User: The target is YahA, or possibly one domain of it, and the binder is a nanobody.

Target sequence: MIAKTILEQMGGHRFAAMTGSKNFIDLGIGLQMSLARNMTSANRLKVILDEVTDTYTMCFYRQSVTKNFGIKVKEIAKFEGVYFDMLQSIFTQVTGLYTRF

Starting nanobody: EVQLLESGGGEVQPGGSLRLSCAASGFLFVNFRSSWYRQAPGKQREWVSTIGISGKTYYAESVKGRFTISRDNAKNTLYLQMSSLRAEDTAVYYCAKPSRGSLRPPGGPVEPGYWGQGTLVTVKP

Predicted structure:
């Protein structure tokens, strides 16, 4: 299961505890999460596997509800071609939240 | 240090079956696409099968329907189940892991970063 693999590659339980990230959702070929307060306006992260290259795309974004109860999405940062061992460092670079001691 | 140790080769009659194993250390198969290659005497090394990070599998046309690649992430071991073996399957079989930026099968040139020592499969006449 790719979503579980991504979470483990990001640090598993320690990642969630250290960063306050929660609401992990299996996207089939990826993982979505809610972000705690951080250095950006992003409140969501998606990590999607590109099966052609076996690399990840990380998309940090803000999801909000409009006055008409619709969904508004604003991309904050996007990184393509990410190898598994760069997931944690990019997360910290964007959010300012440390994933490990 | 990355190490790949193949096993399970041997002699078998035509139509027989063998299961190859590749134990890894220094890395986890769950993090990388991984492949089997083979080299018959006097020939170039050729791609046999690949399993991607998602568990999606790919096979060379010559082995499709006869070989099955799999992995056991808990044991950090890659497998190749071979059945309906033929004389042309005689080769040294290698487990391989890419460094980075690997090409996707099928049919493309292969540039794996690390190889095992190989295990010999002989299909007797």
């Amino acid at each position: 299961m790719i979503a579980k693999t991504i979470l483990e590659q990001m640090g598993g339980h320690r990642f969630a505890a250290m960063t306050g990230s929660k609401n992990f959702i299996d996207l089939g070929i990826g993982l979505q999460m809610s972000l705690a307060r951080n250095m950006t306006s992003a409140n969501r992260l998606k990590v999607i596997l590109d099966e052609v290259t076996d690399t990840y795309t990380m998309c940090f974004y803000r999801q909000s509800v409009t006055k008409n109860f619709g969904i508004k999405v604003k991309e904050i940062a996007k990184f393509e071609g990410v190898y598994f061992d760069m997931l944690q460092s990019i997360f910290t670079q964007v959010t300012g939240l440390y994933t490990r001691f | 240090e990355v190490q790949l140790l193949e096993s399970g080769g041997g002699e078998v009659q035509p139509g027989g079956s063998l299961r190859l194993s590749c134990a890894a250390s220094g890395f986890l198969f769950v993090n990388f696409r991984s492949s089997w290659y083979r080299q018959a005497p006097g020939k170039q090394r050729e791609w046999v099968s690949t399993i991607g990070i998602s568990g999606k599998t790919y096979y060379a046309e010559s082995v499709k329907g006869r070989f099955t690649i799999s992995r056991d992430n808990a044991k950090n071991t890659l497998y190749l189940q071979m059945s309906s073996l033929r004389a042309e399957d005689t080769a040294v079989y290698y487990c391989a892991k890419p460094s980075r930026g690997s090409l996707r099968p099928p049919g493309g040139p292969v540039e794996p970063g690390y190889w095992g020592q190989g295990t010999l499969v002989t299909v007797k006449p």

What is the site like?

Expert: It combines the target's hydrophobic Ile2, Leu49, Val52, Tyr83 and Phe84 with its acidic Glu51, Asp54 and Asp85, and all three of the nanobody's CDR loops reach it. Numbering is sequential along each chain, not by an antibody scheme. All structures and binding outcomes here are computed, not measured.

User: Give me a call on isoleucine 53 to lysine: keep, cut, or indifferent?

Expert: Cut; predicted binding worsens sharply. This CDR2 isoleucine rests against target Leu49 and Asp54, and its backbone hydrogen bonds to Asp54. With lysine, no reliable binding arrangement emerges, perhaps because a charge sits poorly against the leucine.

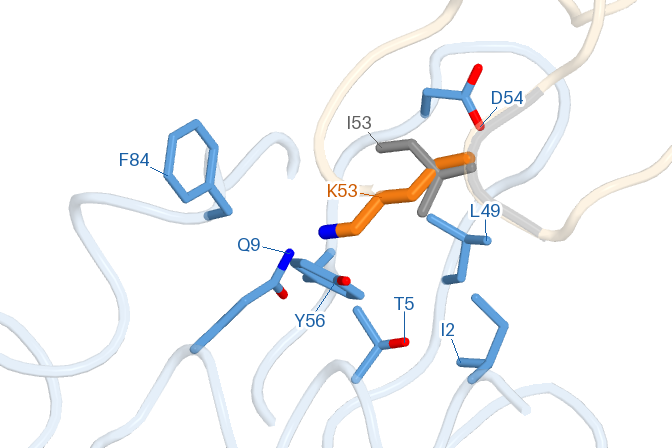
Isoleucine 53 to lysine, overlaid on the earlier pose near target Leu49 and Asp54, with the old side chain gray, the new one orange and target residues blue. Here and below, any dashes link polar atoms that lie close in one sampled model; the text follows the consensus of the predictions, so the two can differ.

User: Explain what asparagine 31 to tryptophan does to binding.

Expert: It enhances predicted binding, giving the best design so far. In CDR1, asparagine hydrogen bonds to target Gln9 and touches Phe84. Tryptophan gives up that bond but lies against target Glu8, Gln9 and Phe84, and its broad ring probably more than compensates. Elsewhere, binder Lys56, Leu103 and Pro106 gain contacts with target Glu51, Gly81 and Val52, respectively.

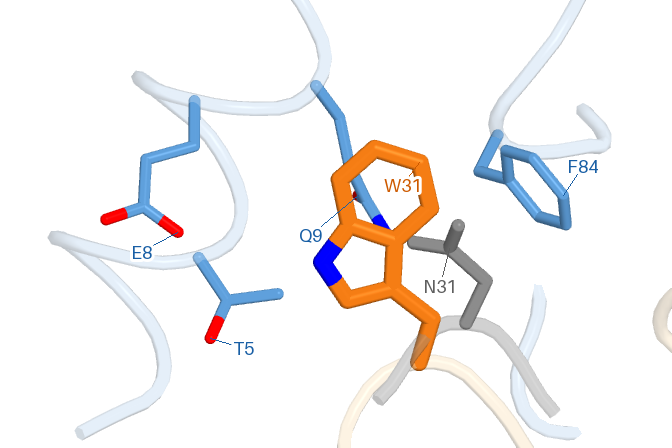
Asparagine 31 to tryptophan, with target Glu8, Gln9 and Phe84.

User: Claim: the serine 54 to threonine variant and the best design so far bind about equally. True or false?

Expert: False; the variant is predicted to bind far worse. This CDR2 serine fits against target Ile2 and Glu51, hydrogen bonding to the latter. Threonine retains a hydroxyl, yet the binder cannot be placed with confidence, suggesting the extra methyl fits badly.

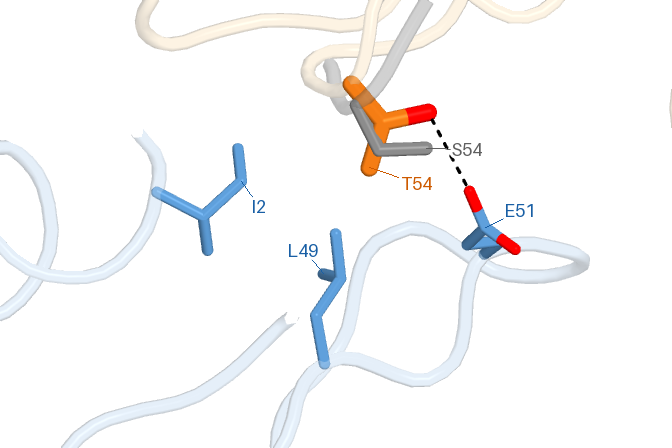
Serine 54 to threonine, with target Ile2, Leu49 and Glu51.

User: Consider tryptophan 31 to glycine. Does it raise, lower, or preserve binding?

Expert: It lowers predicted binding greatly. Glycine has no side chain to cover target Glu8, Gln9 and Phe84, which likely explains why no convincing complex appears.

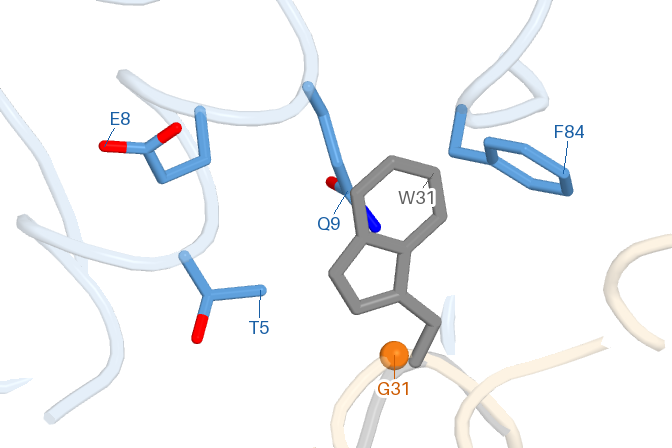
Tryptophan 31 to glycine, with target Glu8, Gln9 and Phe84.

User: Keep, cut, or indifferent on tryptophan 31 to serine plus proline 105 to serine?

Expert: Cut; modelled binding worsens. Ser31 hydrogen bonds to target Gln9 and touches Phe84, as the original asparagine does. In CDR3, Ser105 only grazes target Val52, where proline makes close contact, and binder Leu103 leaves target Gly81. Either mutation could be responsible.

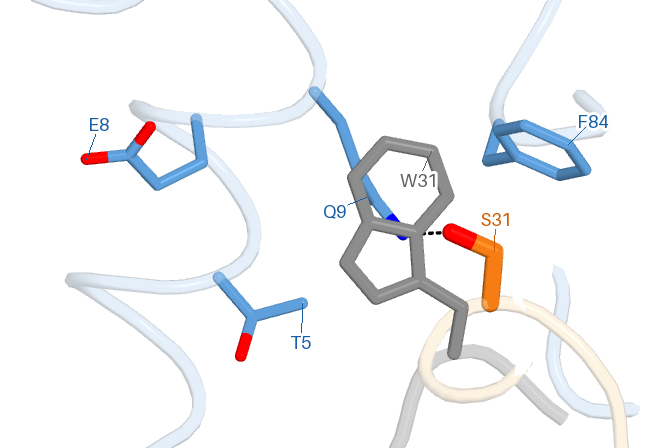
Tryptophan 31 to serine, with target Gln9 and Phe84.

User: What do arginine 33 to histidine and proline 106 to threonine do together?

Expert: They severely impair predicted binding. Arg33 in CDR1 hydrogen bonds to the backbone of target Val52 and leans on Asp54, while binder Pro106 also meets that valine. Replacing both leaves the binder's position uncertain, and this trial cannot separate their effects.

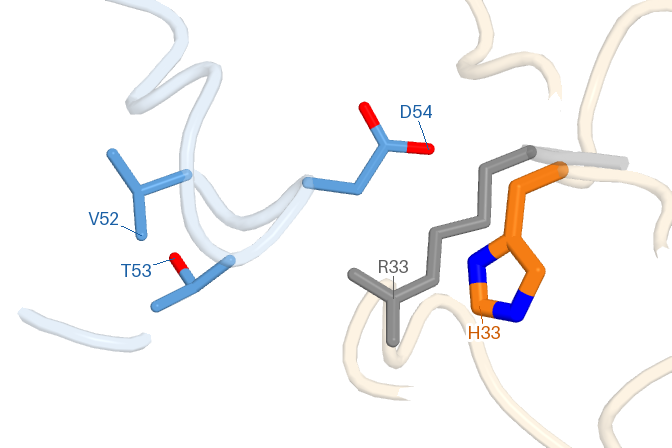
Arginine 33 to histidine, with target Val52, Thr53 and Asp54.

User: True or false: changing proline 106 to arginine leaves binding about equal to the best design so far?

Expert: False; computed binding is worse. The proline ring in CDR3 offers target Val52 a compact nonpolar surface, whereas the long, charged arginine finds no lasting partner. Binder Leu103 also loses target Gly81.

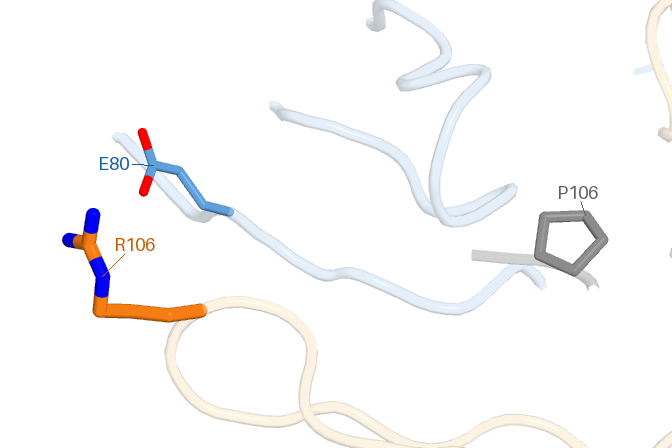
Proline 106 to arginine near target Glu80, with the earlier binder overlaid on the new pose.

User: Does phenylalanine 32 to tryptophan raise, lower, or preserve binding?

Expert: It lowers predicted binding. Either ring at this CDR1 position meets target Phe84, but with tryptophan, binder Pro106 loses target Val52. The larger ring may shift how the nanobody sits.

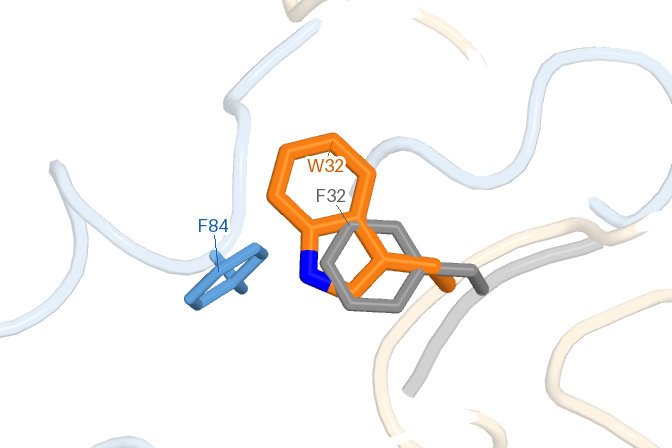
Phenylalanine 32 to tryptophan, with target Phe84.

User: Give me a call on serine 102 to glycine with glycine 113 to alanine.

Expert: Keep both; predicted binding improves. In CDR3, Ser102 makes a backbone-to-backbone hydrogen bond with target Thr53. Gly102 only brushes that region and binder Leu103 takes over the bond, possibly helped by glycine's flexibility. Leu103 loses target Gly81, and binder Arg33 loses its bond to target Val52. Position 113 has no steady contact before or after, but neither mutation can be credited alone.

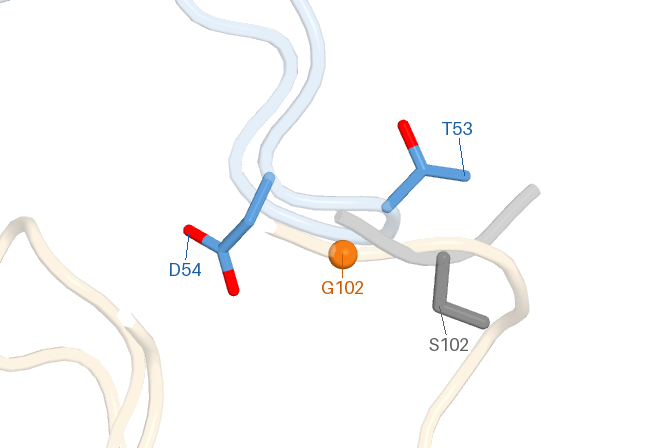
Serine 102 to glycine, with target Thr53 and Asp54.

User: Explain what valine 30 to aspartate plus phenylalanine 32 to tyrosine does.

Expert: The pair enhances modelled binding and carries forward. Tyr32 keeps the ring contact with target Phe84, while Asp30 skims target Thr5, where valine has no regular contact. Both make CDR1 more polar, but the contacts do not explain the gain or show which matters.

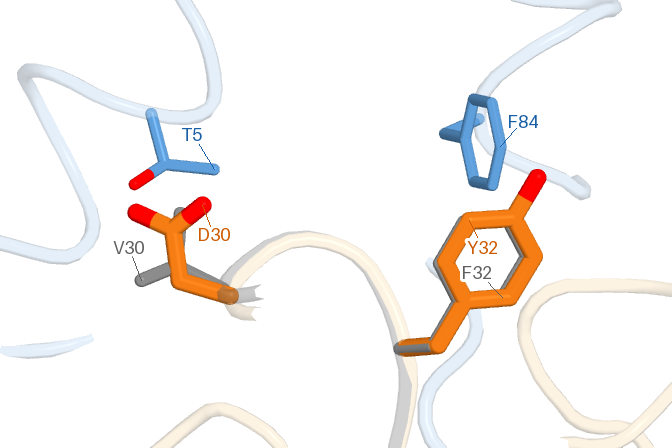
Valine 30 to aspartate and phenylalanine 32 to tyrosine, with target Thr5 and Phe84.

User: Claim: the serine 54 to asparagine variant binds about as well as the best design so far.

Expert: False; it is predicted to bind far worse. Asparagine still hydrogen bonds to target Glu51 but rests on Leu49 instead of Ile2. That bond alone seems insufficient, and serine's particular fit may matter.

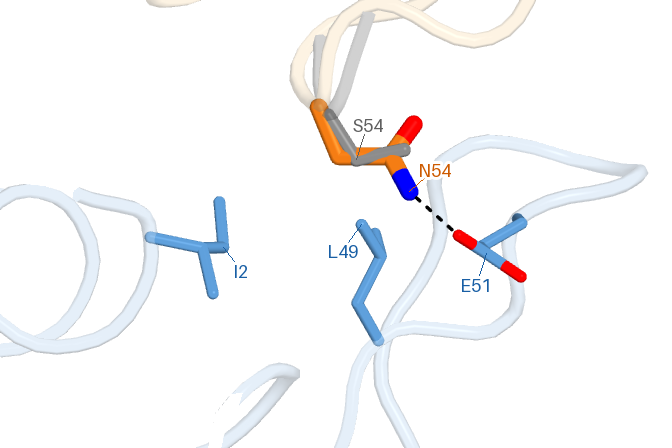
Serine 54 to asparagine, with target Ile2, Leu49 and Glu51.

User: Consider tryptophan 31 to glutamine with lysine 56 to tyrosine. Is binding raised, lowered, or preserved?

Expert: Predicted binding is much lower. The pair removes the ring covering target Glu8, Gln9 and Phe84, along with the positive CDR2 side chain beside target Glu51. No dependable complex results, and either loss could contribute.

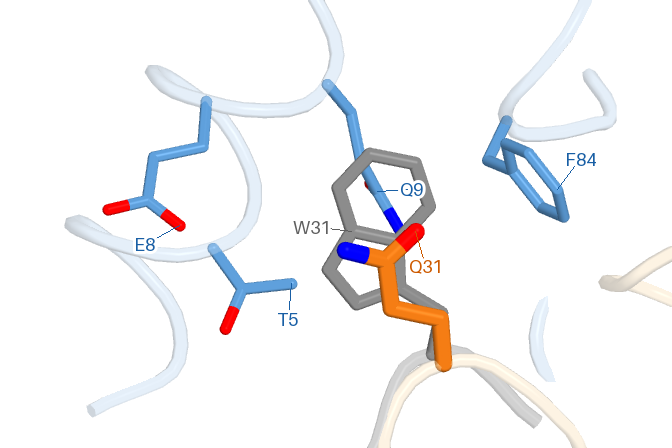
Tryptophan 31 to glutamine, with target Glu8, Gln9 and Phe84.

User: Tryptophan 31 to arginine: keep, cut, or indifferent?

Expert: Cut; computed binding worsens greatly. Arginine could in principle pair with target Glu8, but the binder finds no clear placement. Length and charge apparently cannot replace an aromatic face against target Gln9 and Phe84.

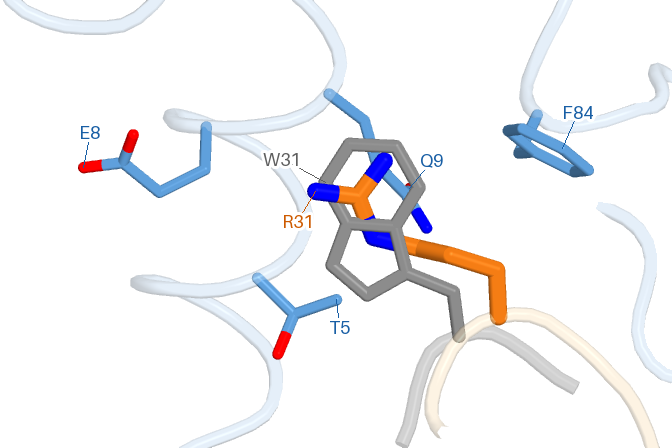
Tryptophan 31 to arginine, with target Glu8, Gln9 and Phe84.

User: What does proline 106 to alanine do to binding?

Expert: It impairs predicted binding. Like arginine here, alanine fails to hold the contact with target Val52. Since both a small and a large replacement lose it, proline's ring shape or backbone rigidity probably matters.

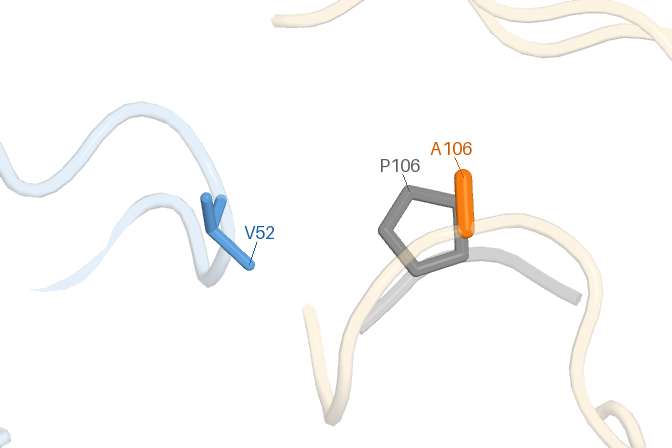
Proline 106 to alanine, with target Val52.

User: True or false: the tyrosine 32 to asparagine variant roughly matches the best design so far?

Expert: False; its modelled binding is far worse. Asparagine hardly reaches target Phe84, which tyrosine's ring lies against, and binder Lys56 loses target Glu51. Taken with the tryptophan trial, this suggests a single aromatic ring fits best.

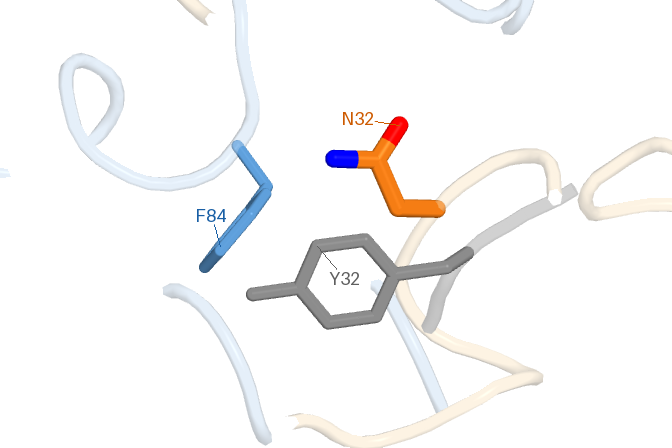
Tyrosine 32 to asparagine, with target Phe84.

User: Consider tryptophan 31 to glutamine with arginine 100 to tyrosine. Does that raise, lower, or preserve binding?

Expert: It lowers predicted binding sharply. Arg100 in CDR3 lies against target Tyr83 and forms a salt bridge with Asp85, which neutral tyrosine cannot do. With the tryptophan also gone, no trustworthy arrangement emerges, and the arginine's own share remains unknown.

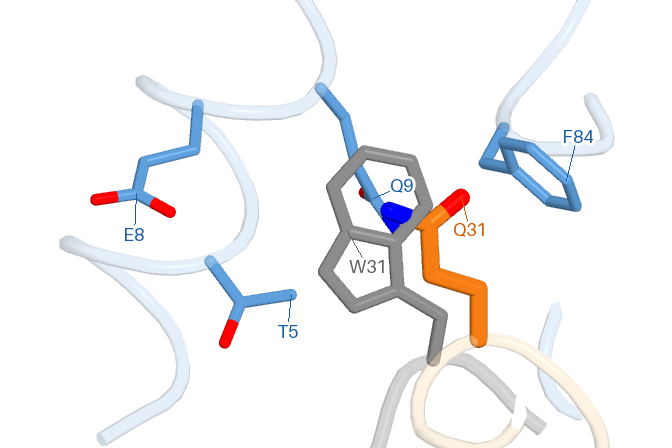
Tryptophan 31 to glutamine, with target Thr5, Glu8, Gln9 and Phe84.

User: Give me a call on leucine 103 to serine.

Expert: Keep; predicted binding improves. Serine preserves this CDR3 position's backbone hydrogen bond with target Thr53 but gives up leucine's contact with target Tyr83. The contacts do not explain the gain, though a small polar residue may sit more comfortably in the loop.

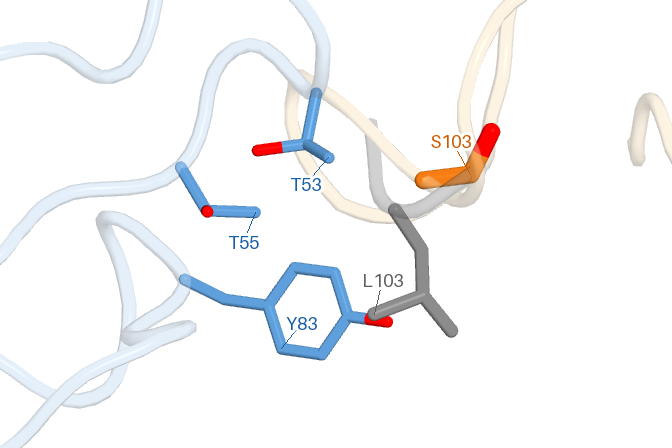
Leucine 103 to serine, with target Thr53, Thr55 and Tyr83.

User: Explain what serine 54 to arginine plus proline 105 to tyrosine does.

Expert: The pair impairs predicted binding. Arg54 retains serine's contacts with target Ile2 and Glu51, reaches Leu49, hydrogen bonds to the Gly28 backbone and forms a salt bridge with Glu51. However, Tyr105 loses proline's hold on target Val52 and Thr53, and binder Lys56 leaves target Glu51. Those losses may outweigh the gains, but neither mutation is isolated.

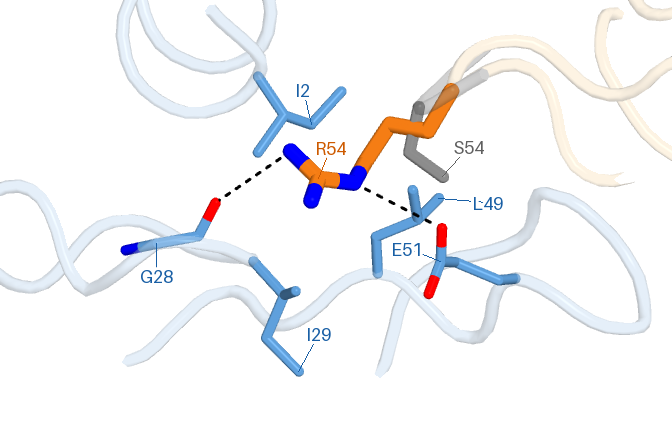
Serine 54 to arginine, with target Ile2, Gly28, Leu49 and Glu51.

User: Which design is best overall?

Expert: The one combining valine 30 to aspartate, asparagine 31 to tryptophan, phenylalanine 32 to tyrosine, serine 102 to glycine, leucine 103 to serine and glycine 113 to alanine. It is predicted to bind far better than the start, with a confidently modelled interface.

Final sequence: EVQLLESGGGEVQPGGSLRLSCAASGFLFDWYRSSWYRQAPGKQREWVSTIGISGKTYYAESVKGRFTISRDNAKNTLYLQMSSLRAEDTAVYYCAKPSRGGSRPPGGPVEPAYWGQGTLVTVKP

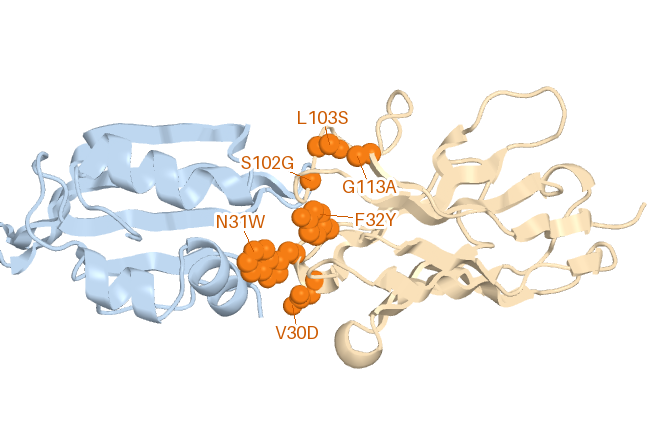
The whole final complex, with the target pale blue, the binder pale orange and side chains that differ from the start as orange spheres.

User: What does this target want from a binder?

Expert: In CDR1, the predictions favor tryptophan at 31 across target Glu8, Gln9 and Phe84, and a single aromatic ring at 32 against that phenylalanine. In CDR2, they favor hydrophobic Ile53 against target Ile2 and Leu49, and small Ser54 hydrogen bonding to target Glu51. In CDR3, they favor proline at 106, and probably 105, on target Val52, and serine over leucine at 103, whose backbone bonds to target Thr53.

Binder Arg33 again bonds to the backbone of target Val52 in the final model, binder Lys56 and Tyr58 meet target Glu51, and binder Arg100 pairs with target Asp85, although no trial tests these individually.

The predictions argue against replacing the binder's Trp31, Ser54 or Pro106, putting lysine at 53, or using tryptophan or asparagine at 32. Although the site is acidic, every trial that introduces a positive charge lowers predicted binding, so fit appears to matter more than added charge.